Client: I have an antibody Fv and its target, an HTH marR-type domain-containing protein from Secundilactobacillus collinoides.

Target: MIEKKAEIDRTISFLNIASRNAQVLLDQALKPLNLNTSNYYFILKIAGHADLTQDQLFNLIHLDHSNVTRRLDQLMQLGMVTKIRSTKDGRQWRLSLTDSGLALVPQIEQAVTAVNAKFFHRLTPVQVQTLTVLLTHLQEE

Starting design: VH: DVQLQESGPSLVKPSQTLSLTCSVTGDSKSMVQYSWIRKFPGNRLEYMGYVNSKGDTVYNPSLKSRISITRDTSKNQYYLDLNSVTTEDTATYYCANHPFTYWGQGTLVTVSA VL: DIVLTQSPATLSVTPGNSVSLSCRASQSVGKYLHWYQQKSHESPRLLIKFATRLASGIPSRFSGSGSGTDFTLSINSVETEDFGMYFCQQAKSATTTFGGGTKLEIK

A model of the two together, with the target as the first chain:
């Protein structure tokens, strides 16, 4: 009984440790790009979604609006992202990558690929796929 | 609008260190990566590396043991040091941003005894 | 390293005619290929970014096409100011590389 509860606690603890270890590796790989685990995926989201509005970005990112705005402002100050007022609705902002931001996309993808290879090197591709499926069951609704 | 200007010696002896300065003026928001590029006689271009706004560097592996790129934010300058030069390092040296929209005018450095 | 092979090495053309310059990559670079012009005693000038996008201030007679490994720079109705060197650059990898160049000269 006590051991069953300790096993549940260990699972959450291992998940937290694994997440931290992945973030450390990814932060190290993103450092030369002047990015980190808190902001790199904004660039990928903007690159992957044509005509993305700031409101749509809020829906894609599981952070409160103030955190999303602060991270977006950091990328704008770094010259990687820009806002363009919509010509169809002058009260909406559309997000776009600058040339500098767009140029970073393949470098970010290579960094993530390298970190994934290093982080999961003790797992088979089937085990990684199984883990991915299991993790999707933990997503919030 | 960004302007880049290289400065430094035009002649360096073999085995010495080549040291160049890039001065950056104007709106530097587009300067994500502060790069050095060189053009050899015969028009071959070689990317040397960059330093970012936080001082992290990426170098061409062929130069890794000899190259250092640094910056001084207070002076709005960044620097190239290339150690142990040979006559094969004779080239025109450019500073540039990435992606390479803004280029300095270039400075020819000759390495000879 | 990703090797870029430009051909021809030299291209002679009479002003008013159109030309195409080739750049071939040793492995796919997607659309992360840029084209530069360099005239004598000048710095390189960005012409085409991301394979097909015309850079600011560049005349519309320049155009780029291709993706993956095979890329073309086209100049429609060459003008006397267009003579000089043309380089391609891949920006897919952090160790970006340049092609050997094509010299465009008057016939």
């Amino acid at each position: 009984m006590i051991e069953k509860k300790a096993e549940i606690d260990r699972t959450i603890s291992f998940l937290n440790i694994a997440s931290r270890n992945a973030q450390v590796l990814l932060d190290q790989a993103l450092k030369p790009l002047n990015l980190n685990t808190s902001n790199y995926y904004f660039i990928l989201k903007i690159a992957g979604h044509a005509d993305l509005t700031q409101d749509q970005l809020f829906n894609l990112i599981h952070l409160d609006h103030s955190n999303v705005t602060r991270r977006l402002d950091q990328l704008m100050q770094l010259g990687m992202v820009t806002k363009i007022r919509s010509t169809k609705d002058g009260r909406q902002w559309r997000l776009s990558l600058t040339d500098s931001g767009l140029a970073l996309v393949p470098q970010i993808e290579q960094a993530v690929t390298a970190v994934n290879a290093k982080f999961f090197h003790r797992l088979t591709p089937v085990q990684v796929q199984t883990l991915t499926v299991l993790l999707t069951h933990l997503q919030e609704e | 609008d960004v302007q880049l200007q290289e400065s430094g010696p035009s002649l360096v002896k073999p085995s010495q260190t080549l040291s160049l300065t890039c001065s950056v003026t104007g709106d530097s928001k587009s300067m994500v990566q502060y790069s050095w590029i060189r053009k050899f006689p015969g028009n071959r271009l070689e990317y040397m590396g960059y330093v970012n706004s936080k001082g992290d560097t990426v170098y061409n592996p062929s130069l890794k043991s000899r190259i250092s790129i640094t910056r001084d934010t207070s002076k709005n300058q960044y620097y190239l040091d290339l150690n142990s030069v040979t006559t094969e390092d004779t080239a025109t040296y450019y500073c540039a941003n990435h992606p390479f929209t803004y280029w300095g005018q270039g400075t020819l450095v000759t390495v000879s005894a | 390293d990703i090797v870029l092979t430009q051909s021809p090495a030299t291209l002679s053309v009479t002003p008013g005619n159109s030309v195409s310059l080739s750049c071939r990559a040793s492995q796919s670079v997607g659309k992360y290929l840029h084209w530069y012009q360099q005239k004598s005693h000048e710095s390189p000038r960005l012409l085409i970014k991301f394979a097909t996008r015309l850079a600011s201030g560049i005349p519309s007679r320049f155009s780029g096409s291709g993706s993956g490994t095979d890329f073309t720079l086209s100049i429609n109705s060459v003008e006397t100011e267009d003579f000089g060197m043309y380089f391609c650059q891949q920006a897919k990898s952090a160790t970006t590389t340049f092609g050997g160049g094509t010299k465009l000269e008057i016939k």

How does the antibody sit?

Consultant: Every structure and outcome here is computed, and none is measured. Numbering is sequential along each chain; antibody residues carry HC (heavy chain) or LC (light chain), and unlabelled residues are the target's.

The Fv spans two neighbouring patches. At the first, HC Y50, HC N52 and HC S53 hydrogen-bond to the stretch from K31 to N34, while HC D56 forms a salt bridge with K31. The second is a helix starting near D99, contacted by HC V32, HC P99, LC Y32 and LC F50, with LC K49 and LC R53 pairing with the D99 charge.

Client: What does HC H98N + LC F50M + LC R53N do?

Consultant: It is predicted to impair binding severely, leaving no reliable docked structure. In the parent sequence, the best design so far, HC H98 grazes the helix, LC F50 rests on D99, L102 and A103, and LC R53 bridges to D99. Losing the ring or the charge could matter, but the effects cannot be separated.

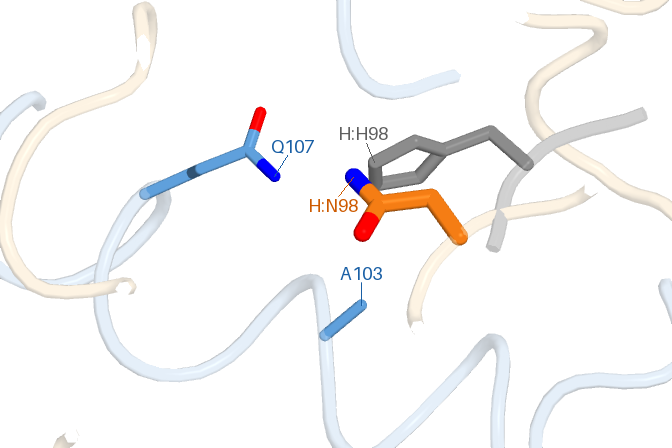
HC H98N near target A103 and Q107, with the old side chain gray, the new one orange and target residues blue. Throughout, dashed lines are the polar contacts of just the one model drawn; the discussion ignores those that don't recur across predictions.

Client: And HC S53Y + HC P99E?

Consultant: The modelled interaction gets much weaker, and the placement becomes uncertain. Tyrosine may be too bulky to replace the hydrogen bond from HC S53 to N34, while glutamate would put a negative charge beside acidic D99. Either could be responsible.

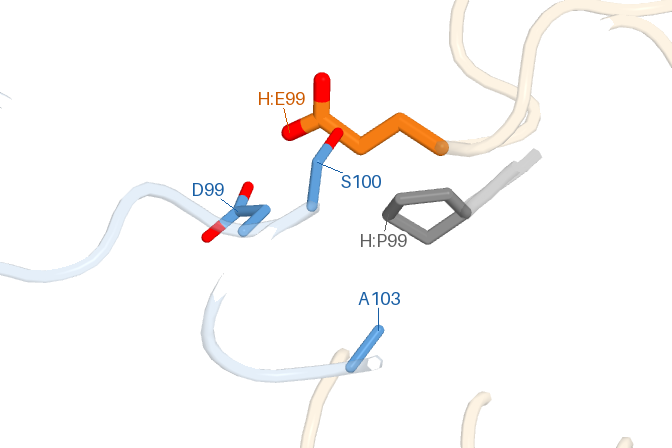
HC P99E laid onto the earlier pose, beside target D99, S100 and A103.

Client: What about HC P99S alone?

Consultant: This variant is predicted to bind far more weakly, with no dependable pose. Even a small, neutral replacement fails, suggesting that proline matters for its fit against D99 and S100 or for stiffening CDR-H3.

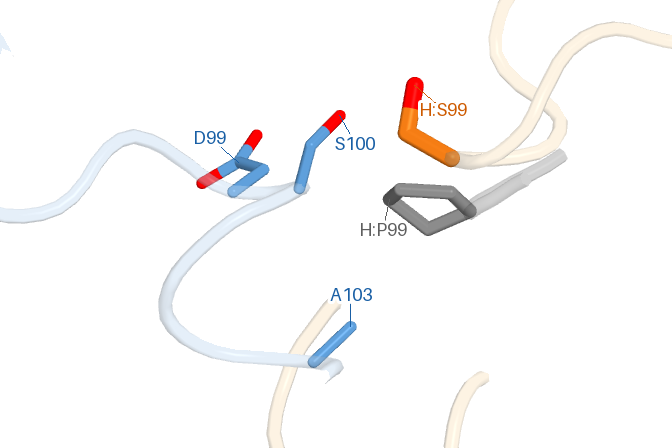
HC P99S laid onto the earlier pose, beside target D99, S100 and A103.

Client: How does LC K92F fare?

Consultant: It is predicted to improve binding and becomes the parent sequence. The CDR-L3 lysine only brushes P106 and Q110, whereas phenylalanine lies against P106 and its backbone hydrogen-bonds to Q110. An uncharged side chain probably settles better here, although HC V32 loses its contact with S100.

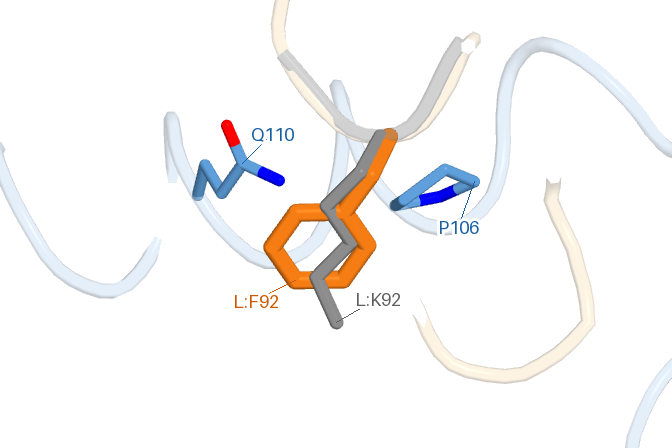
LC K92F beside target P106 and Q110.

Client: What happens with LC F50K?

Consultant: Expect sharply reduced affinity; the complex no longer has a trustworthy pose. Lysine might seem a natural partner for D99, but the CDR-L2 phenylalanine also covers L102 and A103, which likely need a broad nonpolar surface.

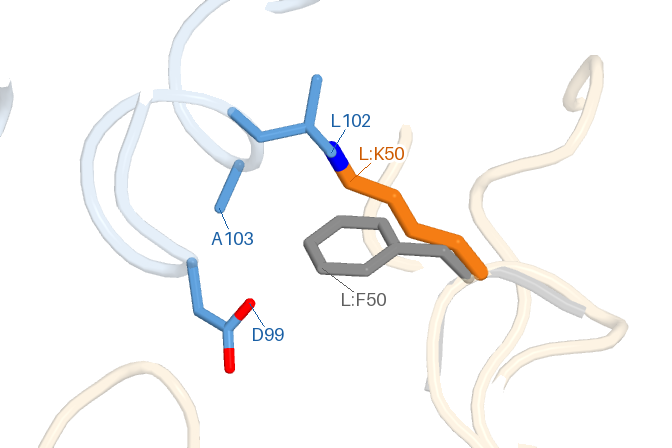
LC F50K laid onto the earlier pose, beside target D99, L102 and A103.

Client: And LC Y32F?

Consultant: Predicted binding is essentially unchanged, so the parent sequence stays. Both rings sit against L102 and P106 from CDR-L1, suggesting the hydroxyl adds little.

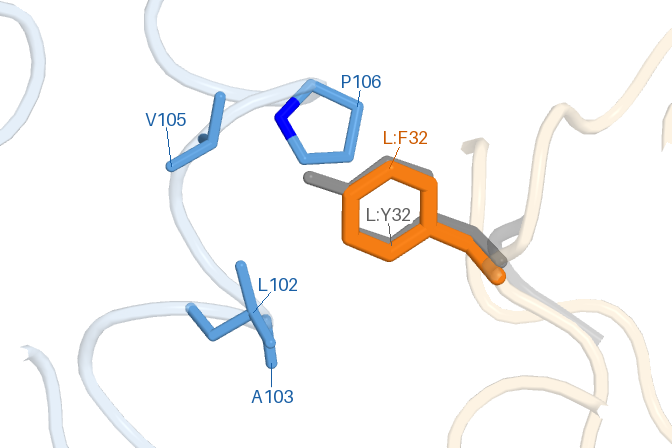
LC Y32F near target L102, A103, V105 and P106.

Client: What does HC S53I do?

Consultant: The modelled interaction gets weaker. Serine in CDR-H2 hydrogen-bonds to N34, while isoleucine merely skims N34 and L78, apparently too little to repay the lost bond.

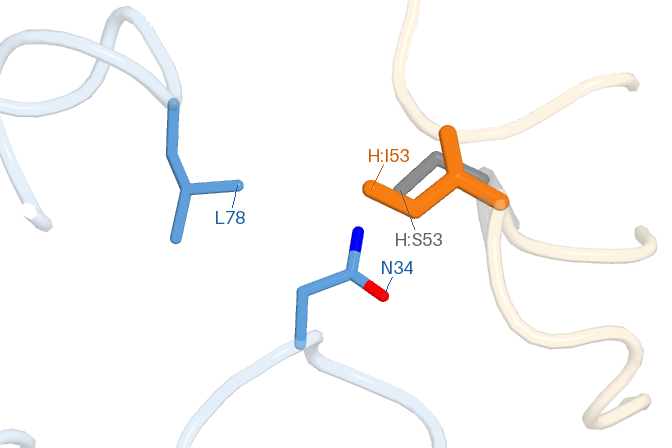
HC S53I near target N34 and L78.

Client: How about HC Y50R + LC F50Y + LC S93T?

Consultant: Together they are predicted to impair binding greatly, and no clear pose emerges. HC Y50 normally leans on P32 and hydrogen-bonds to its backbone, LC F50 covers the helix, and LC S93 hardly reaches Q110. Disturbing either aromatic contact is a plausible cause, but no single mutation can be blamed.

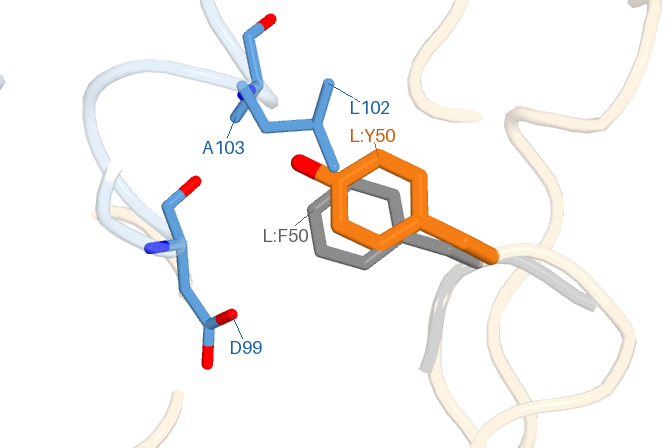
LC F50Y laid onto the earlier pose, beside target D99, L102 and A103.

Client: And LC Y32S + LC F50R?

Consultant: The pair is predicted to bind much more weakly, without a settled placement. Both rings that cover L102 give way to polar side chains, probably stripping the helix of its hydrophobic partner.

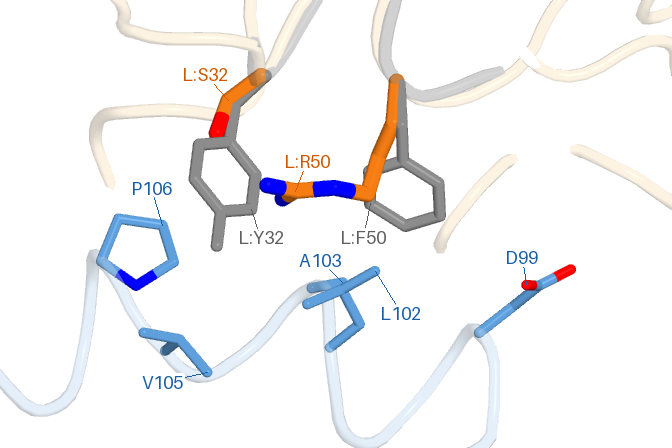
LC F50R and LC Y32S laid onto the earlier pose, near target D99, L102, A103, V105 and P106.

Client: What comes of LC Y32M + LC A94L?

Consultant: These are expected to reduce affinity steeply, and the docking is unreliable. Methionine may not match a flat ring against L102 and P106, or leucine may crowd the spot where alanine lightly touches Q107 and Q110.

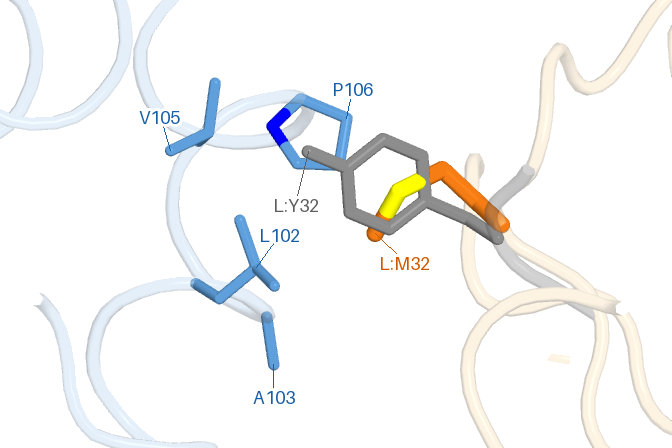
LC Y32M laid onto the earlier pose, near target L102, A103, V105 and P106.

Client: What about LC F92V?

Consultant: The modelled interaction holds about steady, and the parent sequence keeps phenylalanine. Valine gives up the packing on P106 but retains the backbone hydrogen bond to Q110. The earlier gain therefore may owe more to that bond, or to removing lysine, than to the ring.

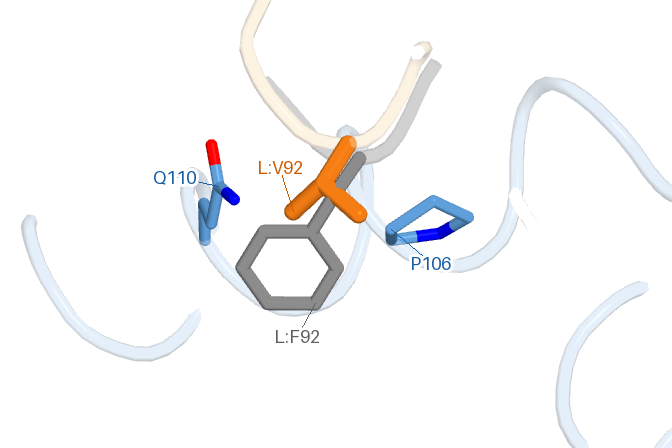
LC F92V beside target P106 and Q110.

Client: And LC A51G + LC A91L + LC F92Y?

Consultant: This combination is predicted to bind far more tightly and becomes the parent sequence. The mutated positions show little change: LC 51 still has no lasting target contact, LC 91 still grazes A103, P106 and Q107, and LC Y92 keeps phenylalanine's contacts. However, HC H98 now presses against A103 and L104, so the benefit may come from a subtle reseating of the loops.

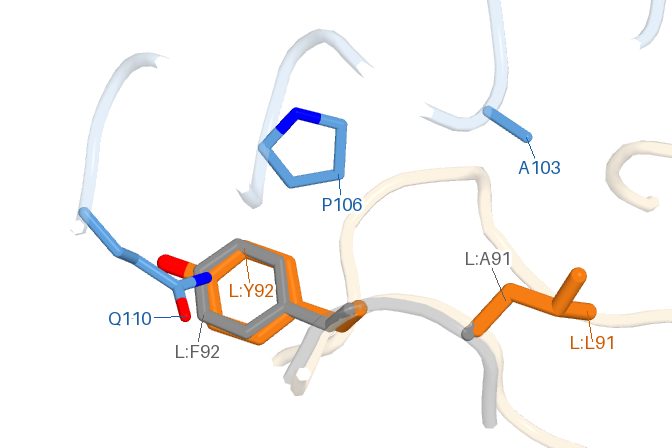
LC F92Y and LC A91L near target A103, P106 and Q110.

Client: What does LC Y92F do in that background?

Consultant: Predicted affinity barely moves, so tyrosine stays. Both residues contact P106 and Q110 alike. The previous round's gain thus probably comes from LC A51G, LC A91L or both.

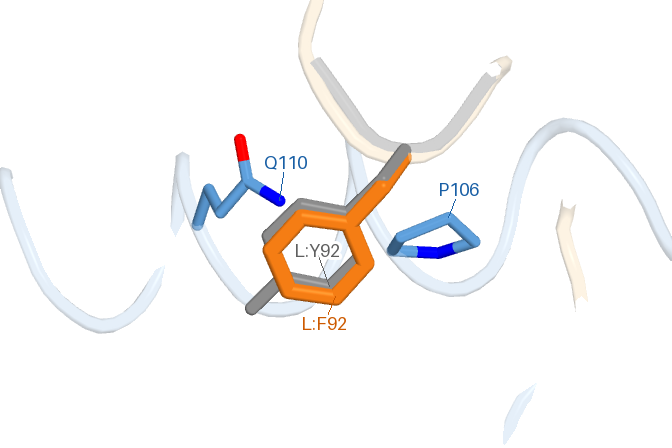
LC Y92F beside target P106 and Q110.

Client: How does HC D56Y + LC T96F fare?

Consultant: It is expected to enhance affinity, and both mutations are kept. HC Y56 still lies against K31, though the salt bridge is gone, and LC F96 reaches Q107, where threonine made no persistent contact. Added aromatic surface may explain the gain, but neither mutation appears alone.

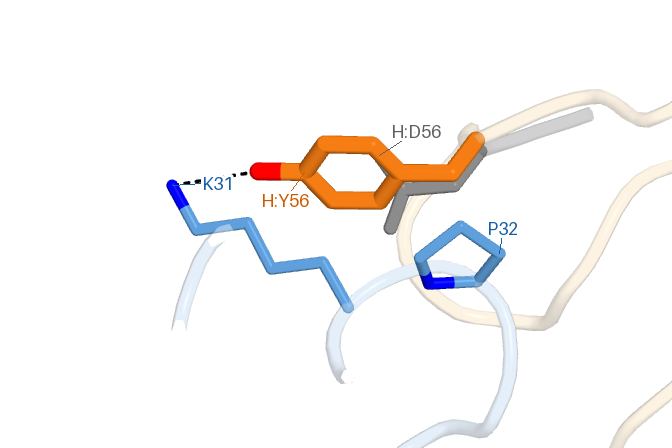
HC D56Y beside target K31 and P32.

Client: Which design is best overall?

Consultant: That last one, carrying HC D56Y + LC A51G + LC A91L + LC K92Y + LC T96F. It is predicted to bind far more tightly than the start, with a confidently modelled interface.

Final design: VH: DVQLQESGPSLVKPSQTLSLTCSVTGDSKSMVQYSWIRKFPGNRLEYMGYVNSKGYTVYNPSLKSRISITRDTSKNQYYLDLNSVTTEDTATYYCANHPFTYWGQGTLVTVSA VL: DIVLTQSPATLSVTPGNSVSLSCRASQSVGKYLHWYQQKSHESPRLLIKFGTRLASGIPSRFSGSGSGTDFTLSINSVETEDFGMYFCQQLYSATFTFGGGTKLEIK

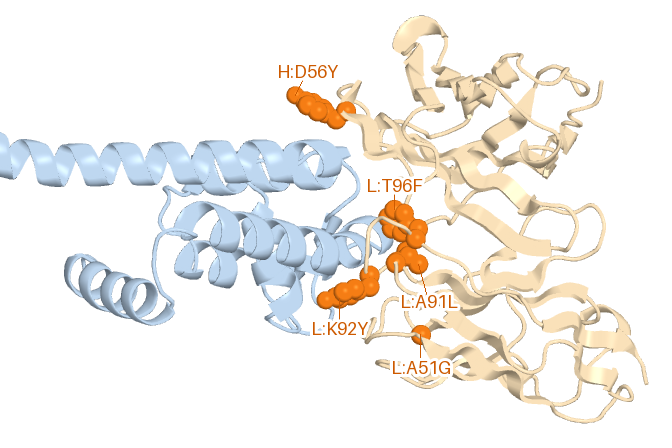
The final complex, with the target pale blue, the antibody pale orange and side chains that differ from the start as orange spheres.

Client: So what does this target want from a binder?

Consultant: The predictions favor covering the helix from D99 to Q110 with rings: proline at HC 99, phenylalanine at LC 50, and tyrosine or phenylalanine at LC 32. HC H98 adds packing, and LC K49 pairs with D99. LC 92 suits an uncharged residue, whether phenylalanine, tyrosine or valine, with its backbone bonded to Q110. LC G51 with LC L91, and HC Y56 with LC F96, are supported as pairs.

At the patch from K31 to N34, they favor keeping the hydrogen bonds of HC Y50, HC N52 and the small, polar HC S53, while the salt bridge to K31 appears dispensable. They argue against replacing HC P99, putting positive charge at LC 50, or placing a bulky hydrophobic side chain at HC 53.